What the ASCH domain-containing protein asks of a small helical binder

The target is the ASCH domain-containing protein from Halobacteria.

Target sequence: MPVSLDDESRVSIPSSVLTEIAALTRTQSEHVQTELQKITSAGYTPSKFVYKQYGDLKVFRCGDDVRMFGVILENIEVVDEFDHLVILLEVSEHDYQQAGVTKTQAREIQRRFGTIESEDEFWDELEGSVFDYDDITSIFE
Starting binder sequence, the first parent sequence: MSEPSSYRDAKQAFKDLLKMILAGQWIADELIADYKRANGLSPDDDVTEEAILAFISDEAIEEYKRMLRKAGIEAPEEIPRLLLEEITRLRFAR

The predicted pose of the binder on its target:
């Protein structure tokens, strides 16, 4: 059994993003899967895969035409299971100028989670489920 | 320290819903391709939401149900058709 000395990352997918994923083609969903698997891979921080950013709002590129917009919480100490979390806010074919999410929304999420001091507070504040690499693989099979 | 029990139940329900959506997406892609083939259209031709919704067959619904069973998902008998129709609408709304 390996001893993990690497960063552990997860992704949170809220229900609003589900409908956006549902609108994609199969090929587009495969690109989203690939990017989510990269983000949740052991030994990497999610920031390594950021394509563009607008303050606290991070953009991940999923193939040529799909973007994921989210917030990265790094070095989370109040939970044991992982170190970093990407909270998705939008999946779309649009650039930032046309996206429904804003720098202000991303900043507010960073602020709220920045005040959390316990595991219970963390789970209470989190609105979506948290998925690891195996979850992503299972979901997209 | 593990996730709370109620959180695990909600997470599994969310995973199941996402799997249903992704399976429906596969079926919708097939429906669109089949519609184009049946109507002599090229892959690049546009189709309408109404045409694809009308093209949903009992065979497509049974295929979707088989995919859901393979993924270990139980759904009420009526849900696969309703969800496939909604996924199809979403494809054309965006």
């Amino acid at each position: 059994m390996p001893v993990s000395l690497d960063d552990e990352s997860r992704v949170s997918i809220p229900s609003s993003v589900l409908t956006e994923i549902a609108a994609l083609t199969r090929t587009q969903s495969e690109h989203v899967q690939t990017e989510l698997q990269k983000i949740t891979s052991a030994g990497y921080t999610p920031s390594k895969f950021v394509y563009k950013q607008y303050g606290d709002l991070k953009v991940f590129r999923c193939g040529d035409d799909v973007r994921m917009f989210g917030v990265i919480l790094e070095n989370i100490e109040v939970v044991d299971e992982f170190d970093h979390l990407v909270i998705l806010l939008e999946v779309s074919e649009h650039d930032y100028q046309q996206a429904g999410v804003t720098k202000t929304q991303a900043r507010e999420i960073q602020r709220r989670f920045g005040t959390i001091e316990s595991e219970d507070e963390f789970w209470d504040e989190l609105e979506g489920s948290v998925f690891d690499y195996d979850d992503i693989t299972s979901i997209f099979e | 320290m593990s996730e709370p029990s109620s959180y695990r139940d909600a997470k599994q329900a969310f995973k199941d819903l996402l799997k249903m959506i992704l399976a429906g997406q596969w079926i919708a892609d097939e429906l669109i391709a089949d519609y184009k083939r049946a109507n002599g259209l090229s892959p690049d031709d546009d189709v309408t939401e109404e045409a694809i919704l009308a093209f949903i067959s009992d065979e497509a619904i049974e295929e979707y149900k088989r995919m859901l069973r393979k993924a270990g998902i139980e759904a009420p008998e009526e849900i696969p058709r309703l969800l496939l129709e909604e996924i199809t609408r979403l494809r054309f709304a965006r």

Every structure and every binding effect described here is a model's prediction, not a laboratory finding.

1. Is K11E, in the binder's first helix, harmful or helpful to the complex with the target? Prediction: Harmful, by a wide margin. In the parent sequence, Lys11 forms a salt bridge with target Asp135, hydrogen-bonds to the backbone of Val130 and packs against Ser129 and Phe131. Glu11 keeps only a faint touch on Val130. The likely reason is charge: a negative side chain now faces a negative Asp135. The parent sequence stays.

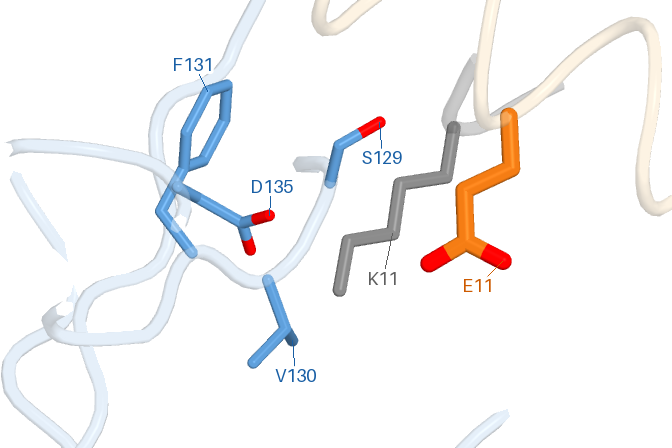
K11E in close-up, with the old side chain in gray, the new one in orange and target residues Ser129, Val130, Phe131 and Asp135 in blue. In every panel, a dashed line is a polar contact in that particular model; the text goes by what most predictions agree on, which may be fewer bonds.

2. Does combining L18R and Q25W in helix 1 with L90D in helix 4 make the binder–target association less stable? Prediction: Yes, far less stable. Leu18 packs on target Leu18 and Ile139, and Leu90 on Thr19 and Ala23, while Gln25 hydrogen-bonds to Ser29 and to the backbone of Ile21 and Leu24. With all three changed, the model cannot settle on a way for the binder to dock. Charged side chains probably suit the greasy surroundings of positions 18 and 90 badly, though the three mutations cannot be separated. The candidate is dropped.

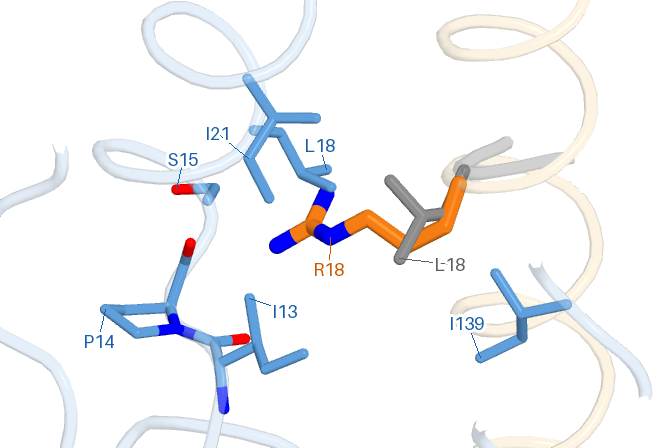
L18R laid onto the parent's pose, near target residues Ile13, Pro14, Ser15, Leu18, Ile21 and Ile139.

3. I'd be very thankful if you could tell me whether the Y7F, K11R and D29S variant, with all three mutations in helix 1, loses or gains affinity relative to the parent sequence. Prediction: It loses a great deal of affinity. Arg11 reproduces every contact of Lys11, including the salt bridge with target Asp135. Phe7 still packs on Trp123 but loses the hydrogen bond Tyr7 makes to the backbone of Val130, and Ser29 loses Asp29's hydrogen bond to the backbone of Arg26. Those missing polar contacts may explain the drop, in unknown shares. The parent sequence stands.

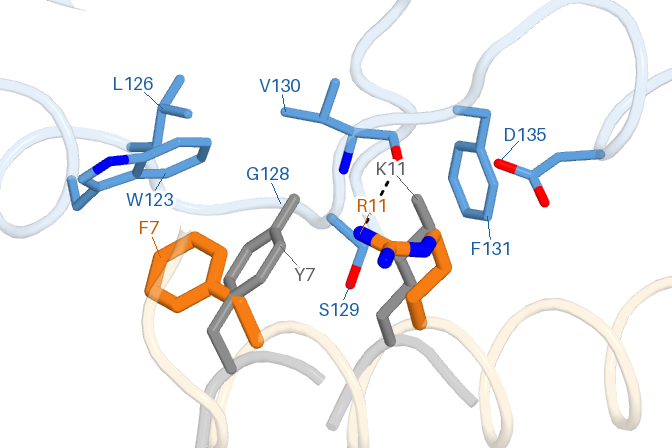
Y7F and K11R beside target residues Trp123, Leu126, Gly128, Ser129, Val130, Phe131 and Asp135.

4. Tell me whether L18T, K19I and Q25D, all in helix 1, leave the binder binding the target better or worse than the parent sequence. Prediction: Much worse. Before the change, Leu18 packs on target Leu18 and Ile139, Lys19 hydrogen-bonds to Ser138, and Gln25 bonds to Ser29 and nearby backbone. Afterwards no reliable docked arrangement emerges. One plausible factor is polarity: Ile19 has no side-chain group that could replace the bond to Ser138. The joint result does not rank the three, and none is kept.

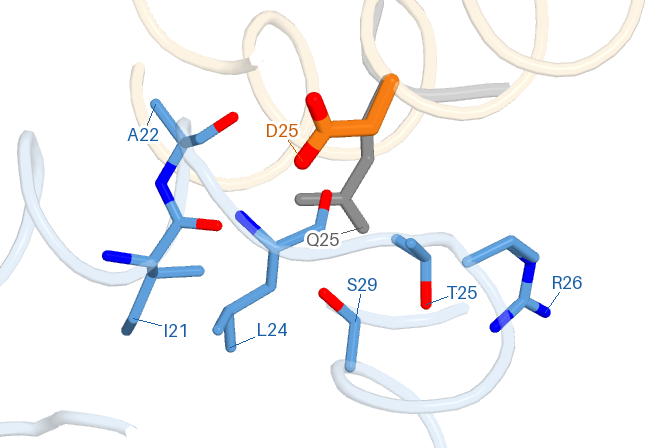
Q25D laid onto the parent's pose, near target residues Ile21, Ala22, Leu24, Thr25, Arg26 and Ser29.

5. Classify the effect on binding to the target of K19P in helix 1, L90A in helix 4 and R94K in the C-terminal loop as increased, decreased, or unchanged. Prediction: Decreased, strongly. Pro19 loses the hydrogen bond to target Ser138 and nearly all contact with Ile139. Ala90 still reaches Ala23 but not Thr19. Lys94 actually gains, with a salt bridge to Glu93 and a hydrogen bond to the backbone of Ala23, yet this does not rescue the candidate. Proline disrupts helices, so K19P is a reasonable suspect, though not an isolated one. The parent sequence remains.

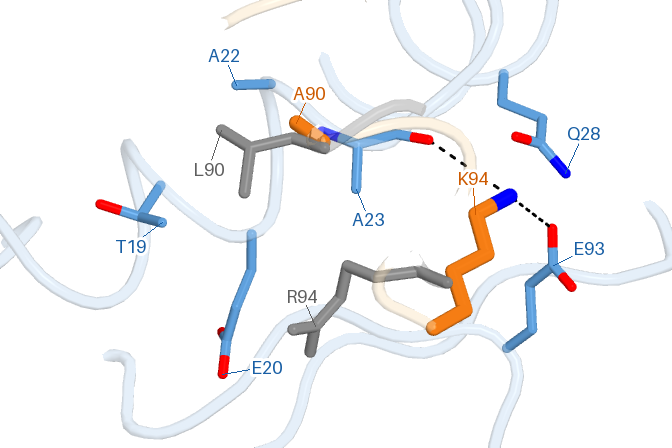
L90A and R94K near target residues Thr19, Glu20, Ala22, Ala23, Gln28 and Glu93.

6. Which direction does binding move with I21V and L22M in helix 1 and R91A in helix 4? Prediction: Sharply downward. In the parent sequence, Ile21 packs on target Leu18 and Ala22, Leu22 on Ile139 and Phe140, and Arg91 on Thr25. In the candidate, the docked position is no longer well defined. Two of these swaps keep a hydrophobic side chain, so the contacts alone do not explain so large a fall. None of the three goes forward.

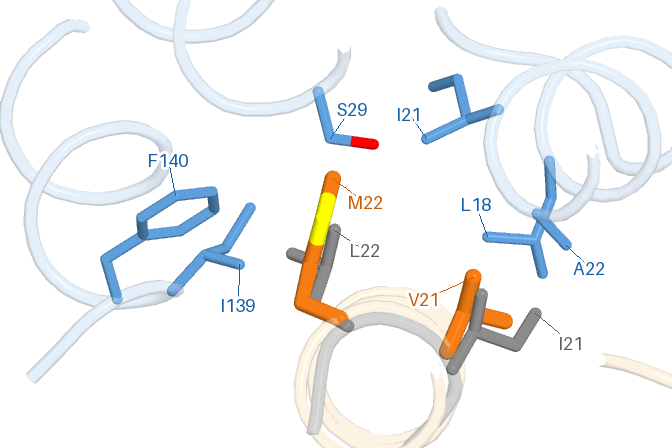
I21V and L22M near target residues Leu18, Ile21, Ala22, Ser29, Ile139 and Phe140.

7. Are M1F in the N-terminal loop, Y7Q in helix 1 and R91N in helix 4 harmful or helpful to the complex with the target? Prediction: Harmful, by a wide margin. Met1 only grazes the target to begin with, and Phe1 finds no lasting contact. Tyr7 matters more on paper: it packs on target Trp123 and Ser129 and bonds to the backbone of Val130, all of which Gln7 loses. Asn91 merely brushes Ala23, Leu24 and Thr25. Losing an aromatic ring beside Trp123 is a likely contributor, but the blame is shared. The parent sequence is unchanged.

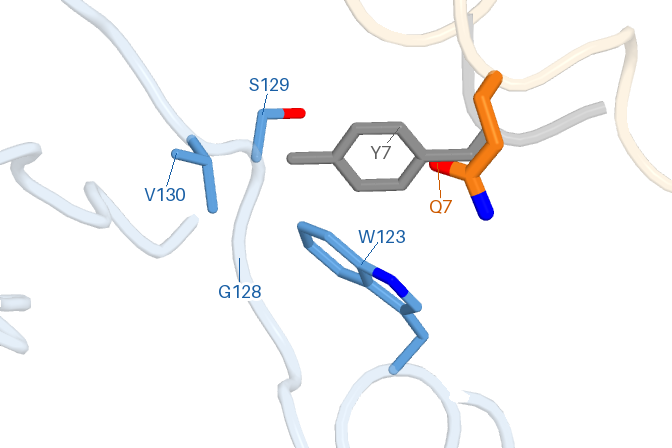
Y7Q near target residues Trp123, Gly128, Ser129 and Val130.

8. Do E3T in the N-terminal loop, W26K in helix 1 and R94L in the C-terminal loop make the binder–target association less stable? Prediction: No, stability is about the same. This is despite visible losses: Thr3 no longer packs on target Trp123, Lys26 barely meets Arg26, and Leu94 lets go of Ala23. These contacts probably add little to the modelled binding, unless opposing effects cancel. With no gain, the parent sequence stays.

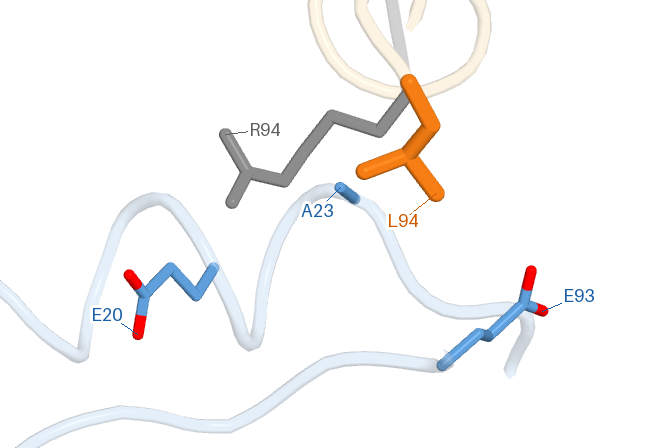
R94L near target residues Glu20, Ala23 and Glu93.

9. I'd be very thankful if you could tell me whether the S2N variant, changed in the N-terminal loop, loses or gains affinity relative to the parent sequence. Prediction: Neither gain nor loss. Ser2 only skims target Glu81 and Glu119, and Asn2 only skims Glu119. One small polar residue replaces another where there is little contact to alter. The mutation is not kept.

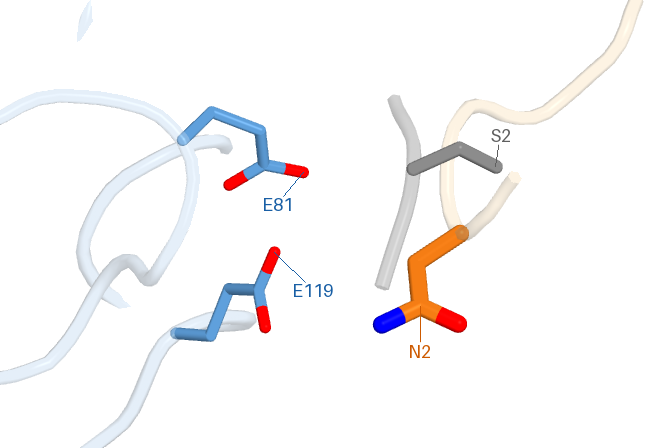
S2N near target residues Glu81 and Glu119.

10. Tell me whether E3L in the N-terminal loop, with W26Y and A28L in helix 1, leaves the binder binding the target better or worse than the parent sequence. Prediction: Better. Leu3 still packs on target Trp123, Tyr26 touches Arg26 more lightly than Trp26 did, and residue 28 has no steady contact before or after. Elsewhere, Leu22's backbone gains a hydrogen bond to Arg26, and Arg94 gains one to Gln28. A hydrophobic side chain may suit Trp123 better than a charged one, but the gain belongs to the trio. All three mutations enter the new parent sequence.

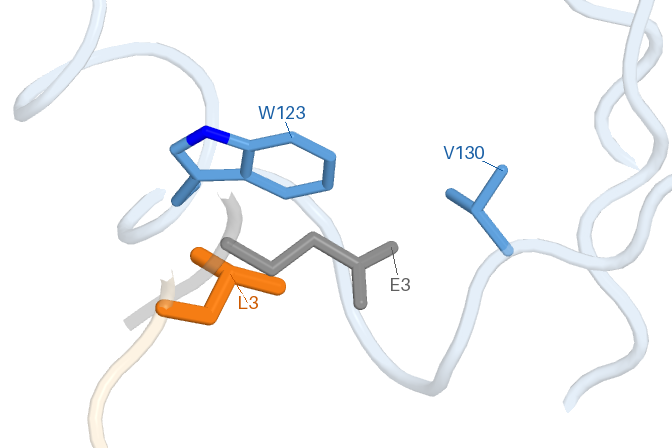
E3L near target residues Trp123 and Val130.

11. Classify the effect of Y7W, F14H and Q25Y, all in helix 1, on binding to the target as increased, decreased, or unchanged. Prediction: Decreased, strongly. In the new parent sequence, Tyr7 only lightly touches target Trp123, while Phe14 packs on Ile13, Pro14, Leu18 and Phe131. Gln25 bonds to Ser29 and to the backbone of Ile21 and Leu24. The model finds no dependable placement for the mutant. Tyr25 is bulkier than Gln25 and may not fit its network of hydrogen bonds, but no single culprit is isolated. The candidate is set aside.

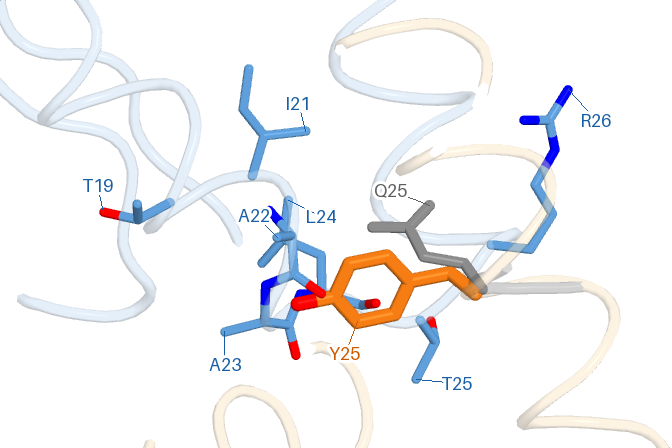
Q25Y laid onto the parent's pose, near target residues Thr19, Ile21, Ala22, Ala23, Leu24, Thr25 and Arg26.

12. Which direction does binding move with R94Q, in the C-terminal loop? Prediction: Nowhere; it stays flat. Arg94 has a salt bridge with target Glu93 and hydrogen bonds to Gln28 and the backbone of Ala23. Gln94 keeps only the packing on Ala23. Uncharged glutamine cannot form the salt bridge, yet the modelled binding hardly notices, so these contacts at the edge seem to count for little. Arg94 stays.

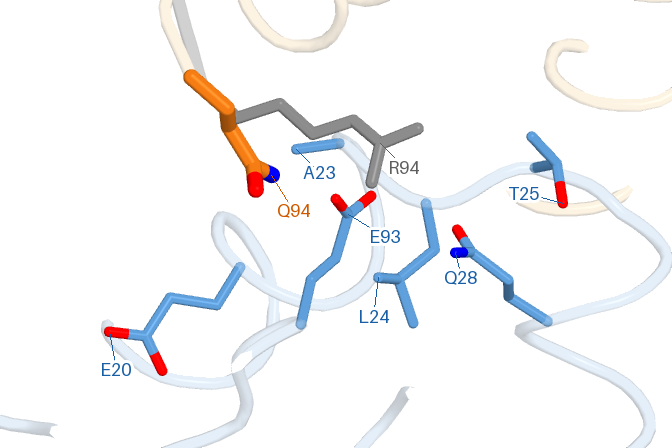
R94Q near target residues Glu20, Ala23, Leu24, Thr25, Gln28 and Glu93.

13. Are L3M in the N-terminal loop, Q25W in helix 1 and L90K in helix 4 harmful or helpful to the complex with the target? Prediction: Harmful, by a wide margin. Leu3 packs on target Trp123, Leu90 on Ala23, and Gln25 holds its hydrogen bonds around Ile21, Leu24 and Ser29. None of this survives in a trustworthy pose. Trp25 cannot replace both the polar groups and the modest size of glutamine, which may be part of the cause. The three effects remain entangled, and the parent sequence holds.

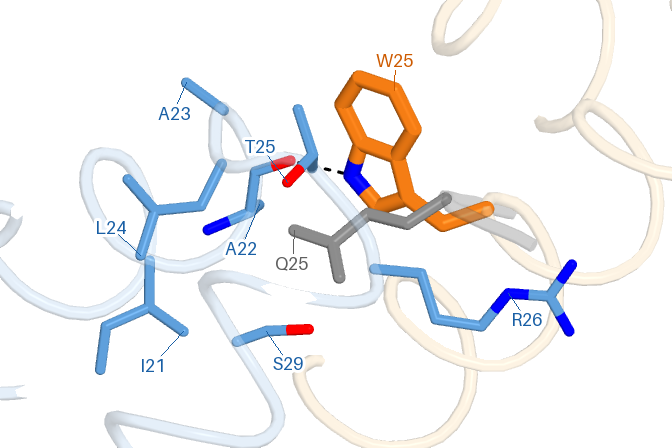
Q25W near target residues Ile21, Ala22, Ala23, Leu24, Thr25, Arg26 and Ser29.

14. Does F14R, in the middle of helix 1, make the binder–target association less stable? Prediction: No, association becomes more stable. Phe14 packs on target Ile13, Pro14, Leu18 and Phe131. Arg14 keeps packing on Pro14, Leu18 and Phe131, adds Ser129, and hydrogen-bonds to Ser15 and to the backbone of Ile13 and Glu127. Tyr7 also packs more fully, on Trp123, Leu126 and Glu127. Arginine's long chain and polar end probably suit a site that is partly greasy and partly polar. As the only change, F14R earns the credit and joins the parent sequence.

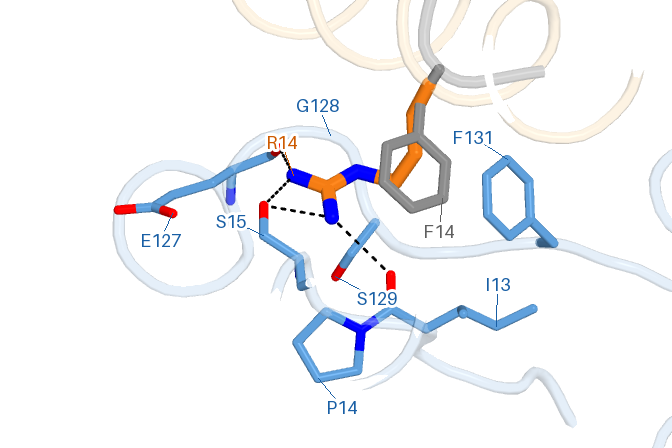
F14R near target residues Ile13, Pro14, Ser15, Glu127, Gly128, Ser129 and Phe131.

15. I'd be very thankful if you could tell me whether the variant with L3V in the N-terminal loop and R14Q and L17F in helix 1 loses or gains affinity relative to the parent sequence. Prediction: It loses affinity. Val3 still packs on target Trp123, and Phe17 on Leu18. Gln14 bonds to Ser129 and to the backbone of Ile13 and Ser129, but gives up Ser15, the Glu127 backbone and the packing on Pro14 and Leu18. Glutamine's shorter, uncharged side chain may be the weak point, although the trio was not split. The parent sequence keeps Arg14.

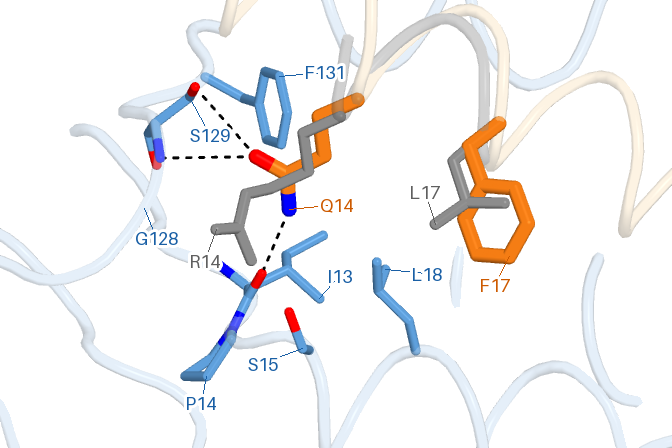
R14Q and L17F near target residues Ile13, Pro14, Ser15, Leu18, Gly128, Ser129 and Phe131.

16. Tell me whether Y7A in helix 1, with I87V and L90I in helix 4, leaves the binder binding the target better or worse than the parent sequence. Prediction: Worse. Tyr7 packs on target Trp123, Leu126, Glu127 and Gly128 and bonds to the backbone of Val130, whereas Ala7 only brushes Gly128. Val87 touches Ala22 as faintly as Ile87 did, and Ile90 keeps Leu90's contacts and adds Ala22. Alanine has neither ring nor polar group, so Y7A is the likeliest source of the loss, without proof. The parent sequence is retained.

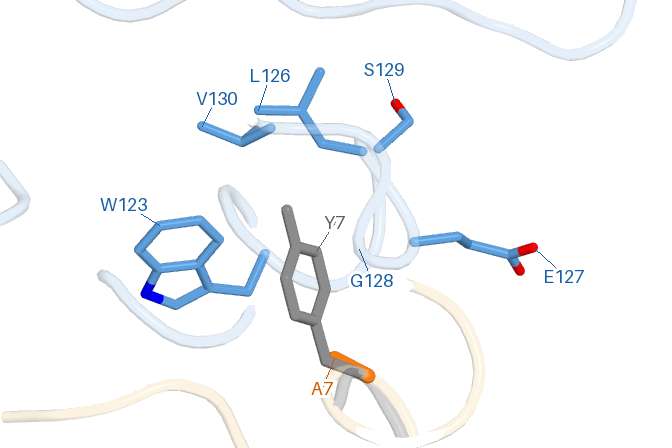
Y7A near target residues Trp123, Leu126, Glu127, Gly128, Ser129 and Val130.

17. Classify the effect of R91W, in helix 4, on binding to the target as increased, decreased, or unchanged. Prediction: Decreased. Arg91 hydrogen-bonds to the backbone of target Ala23 and Leu24 and packs on Thr25. Trp91 only grazes all three. Asp29 and Arg94 also lose hydrogen bonds, to the Arg26 backbone and to Gln28. A large, mostly nonpolar ring system seems a poor substitute for arginine beside exposed backbone. This mutation was alone, so the loss is its own, and Arg91 stays.

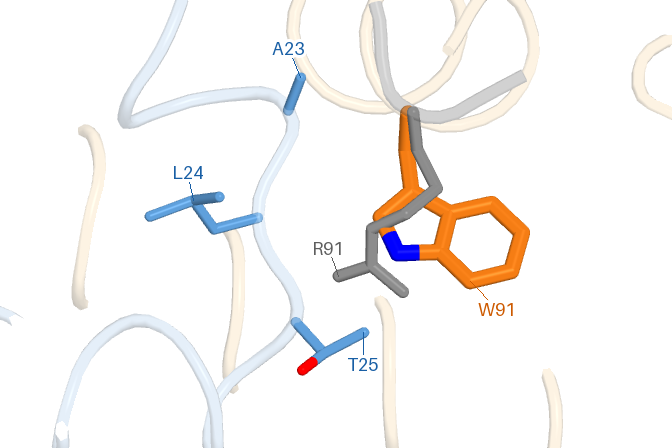
R91W near target residues Ala23, Leu24 and Thr25.

18. Which direction does binding move with L3M in the N-terminal loop and Y7H and L18H in helix 1? Prediction: Sharply downward. Leu3 and Tyr7 both pack on target Trp123, and Leu18 sits against Leu18, Phe131 and Ile139. The candidate yields no pose worth trusting. Histidine is more polar than leucine, so it probably fits the hydrophobic pocket at position 18 poorly, but the other two mutations may share the blame. The parent sequence stays.

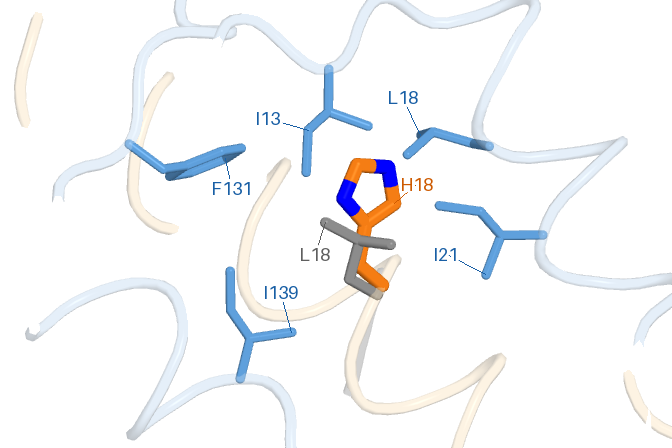
L18H laid onto the parent's pose, near target residues Ile13, Leu18, Ile21, Phe131 and Ile139.

19. Is A10R, in helix 1, harmful or helpful to the complex with the target? Prediction: Neither; roughly neutral. Ala10 barely reaches target Glu127 and Gly128, while Arg10 packs on Glu127. Opposite charges might be expected to help here, but no salt bridge appears in the model and the new contact brings no clear benefit. The mutation is not adopted.

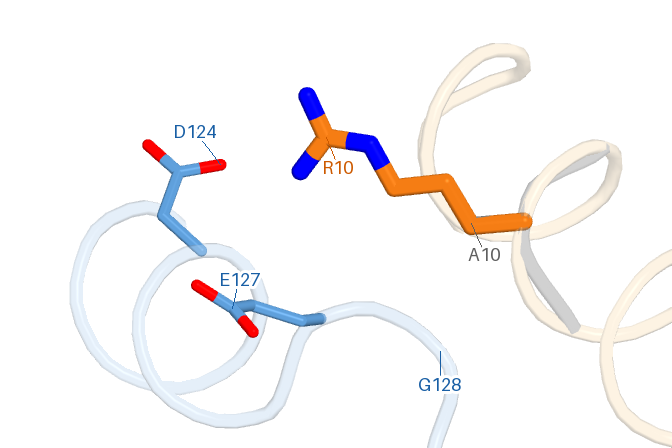
A10R near target residues Asp124, Glu127 and Gly128.

The overall best is therefore the parent sequence set by F14R, which also carries E3L, W26Y and A28L. It is predicted to bind far better than the starting design.

Final binder sequence: MSLPSSYRDAKQARKDLLKMILAGQYILDELIADYKRANGLSPDDDVTEEAILAFISDEAIEEYKRMLRKAGIEAPEEIPRLLLEEITRLRFAR

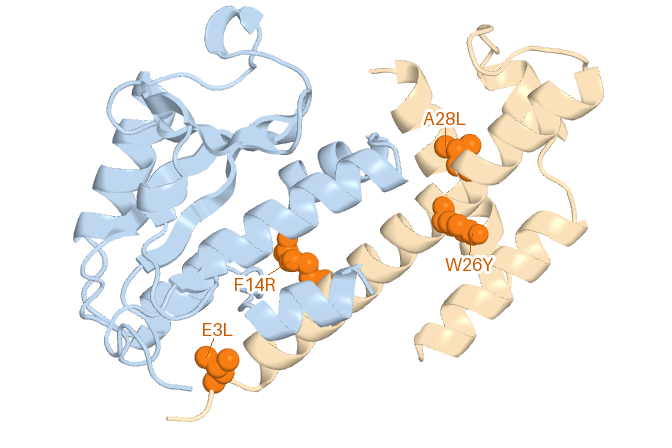
The whole final complex, with the target in pale blue, the binder in pale orange and the side chains that differ from the start as orange spheres.

What does this target want from a binder? The predictions favor a first helix that alternates greasy and polar contacts. Position 11 needs a positive charge facing Asp135: glutamate alone is strongly unfavorable, and arginine keeps the contacts, though only in a losing combination. Position 14 favors arginine over phenylalanine, and glutamine and histidine appear only in losing groups. Tyr7 offers both a ring for Trp123 and a hydrogen bond to the Val130 backbone, and every group that replaces it does worse.

Leu18 belongs in a hydrophobic pocket, and Gln25 in a polar network. All replacements tried at either position sit in candidates predicted to be far worse, always with other mutations, so the advice to keep them is sensible but not proven. The same caution covers Lys19, with its bond to Ser138, and Leu90, against Thr19 and Ala23. On helix 4, Arg91 is better supported, since tryptophan alone weakens the modelled binding.

The edges are more forgiving. Positions 2, 10 and 94 accept single changes with little predicted effect, and a leucine at position 3 is compatible with Trp123. The predictions advise against negative charge near Asp135, polar or charged side chains in the Leu18 pocket, and proline within the first helix, the last two with the doubt that comes from mutations tested together.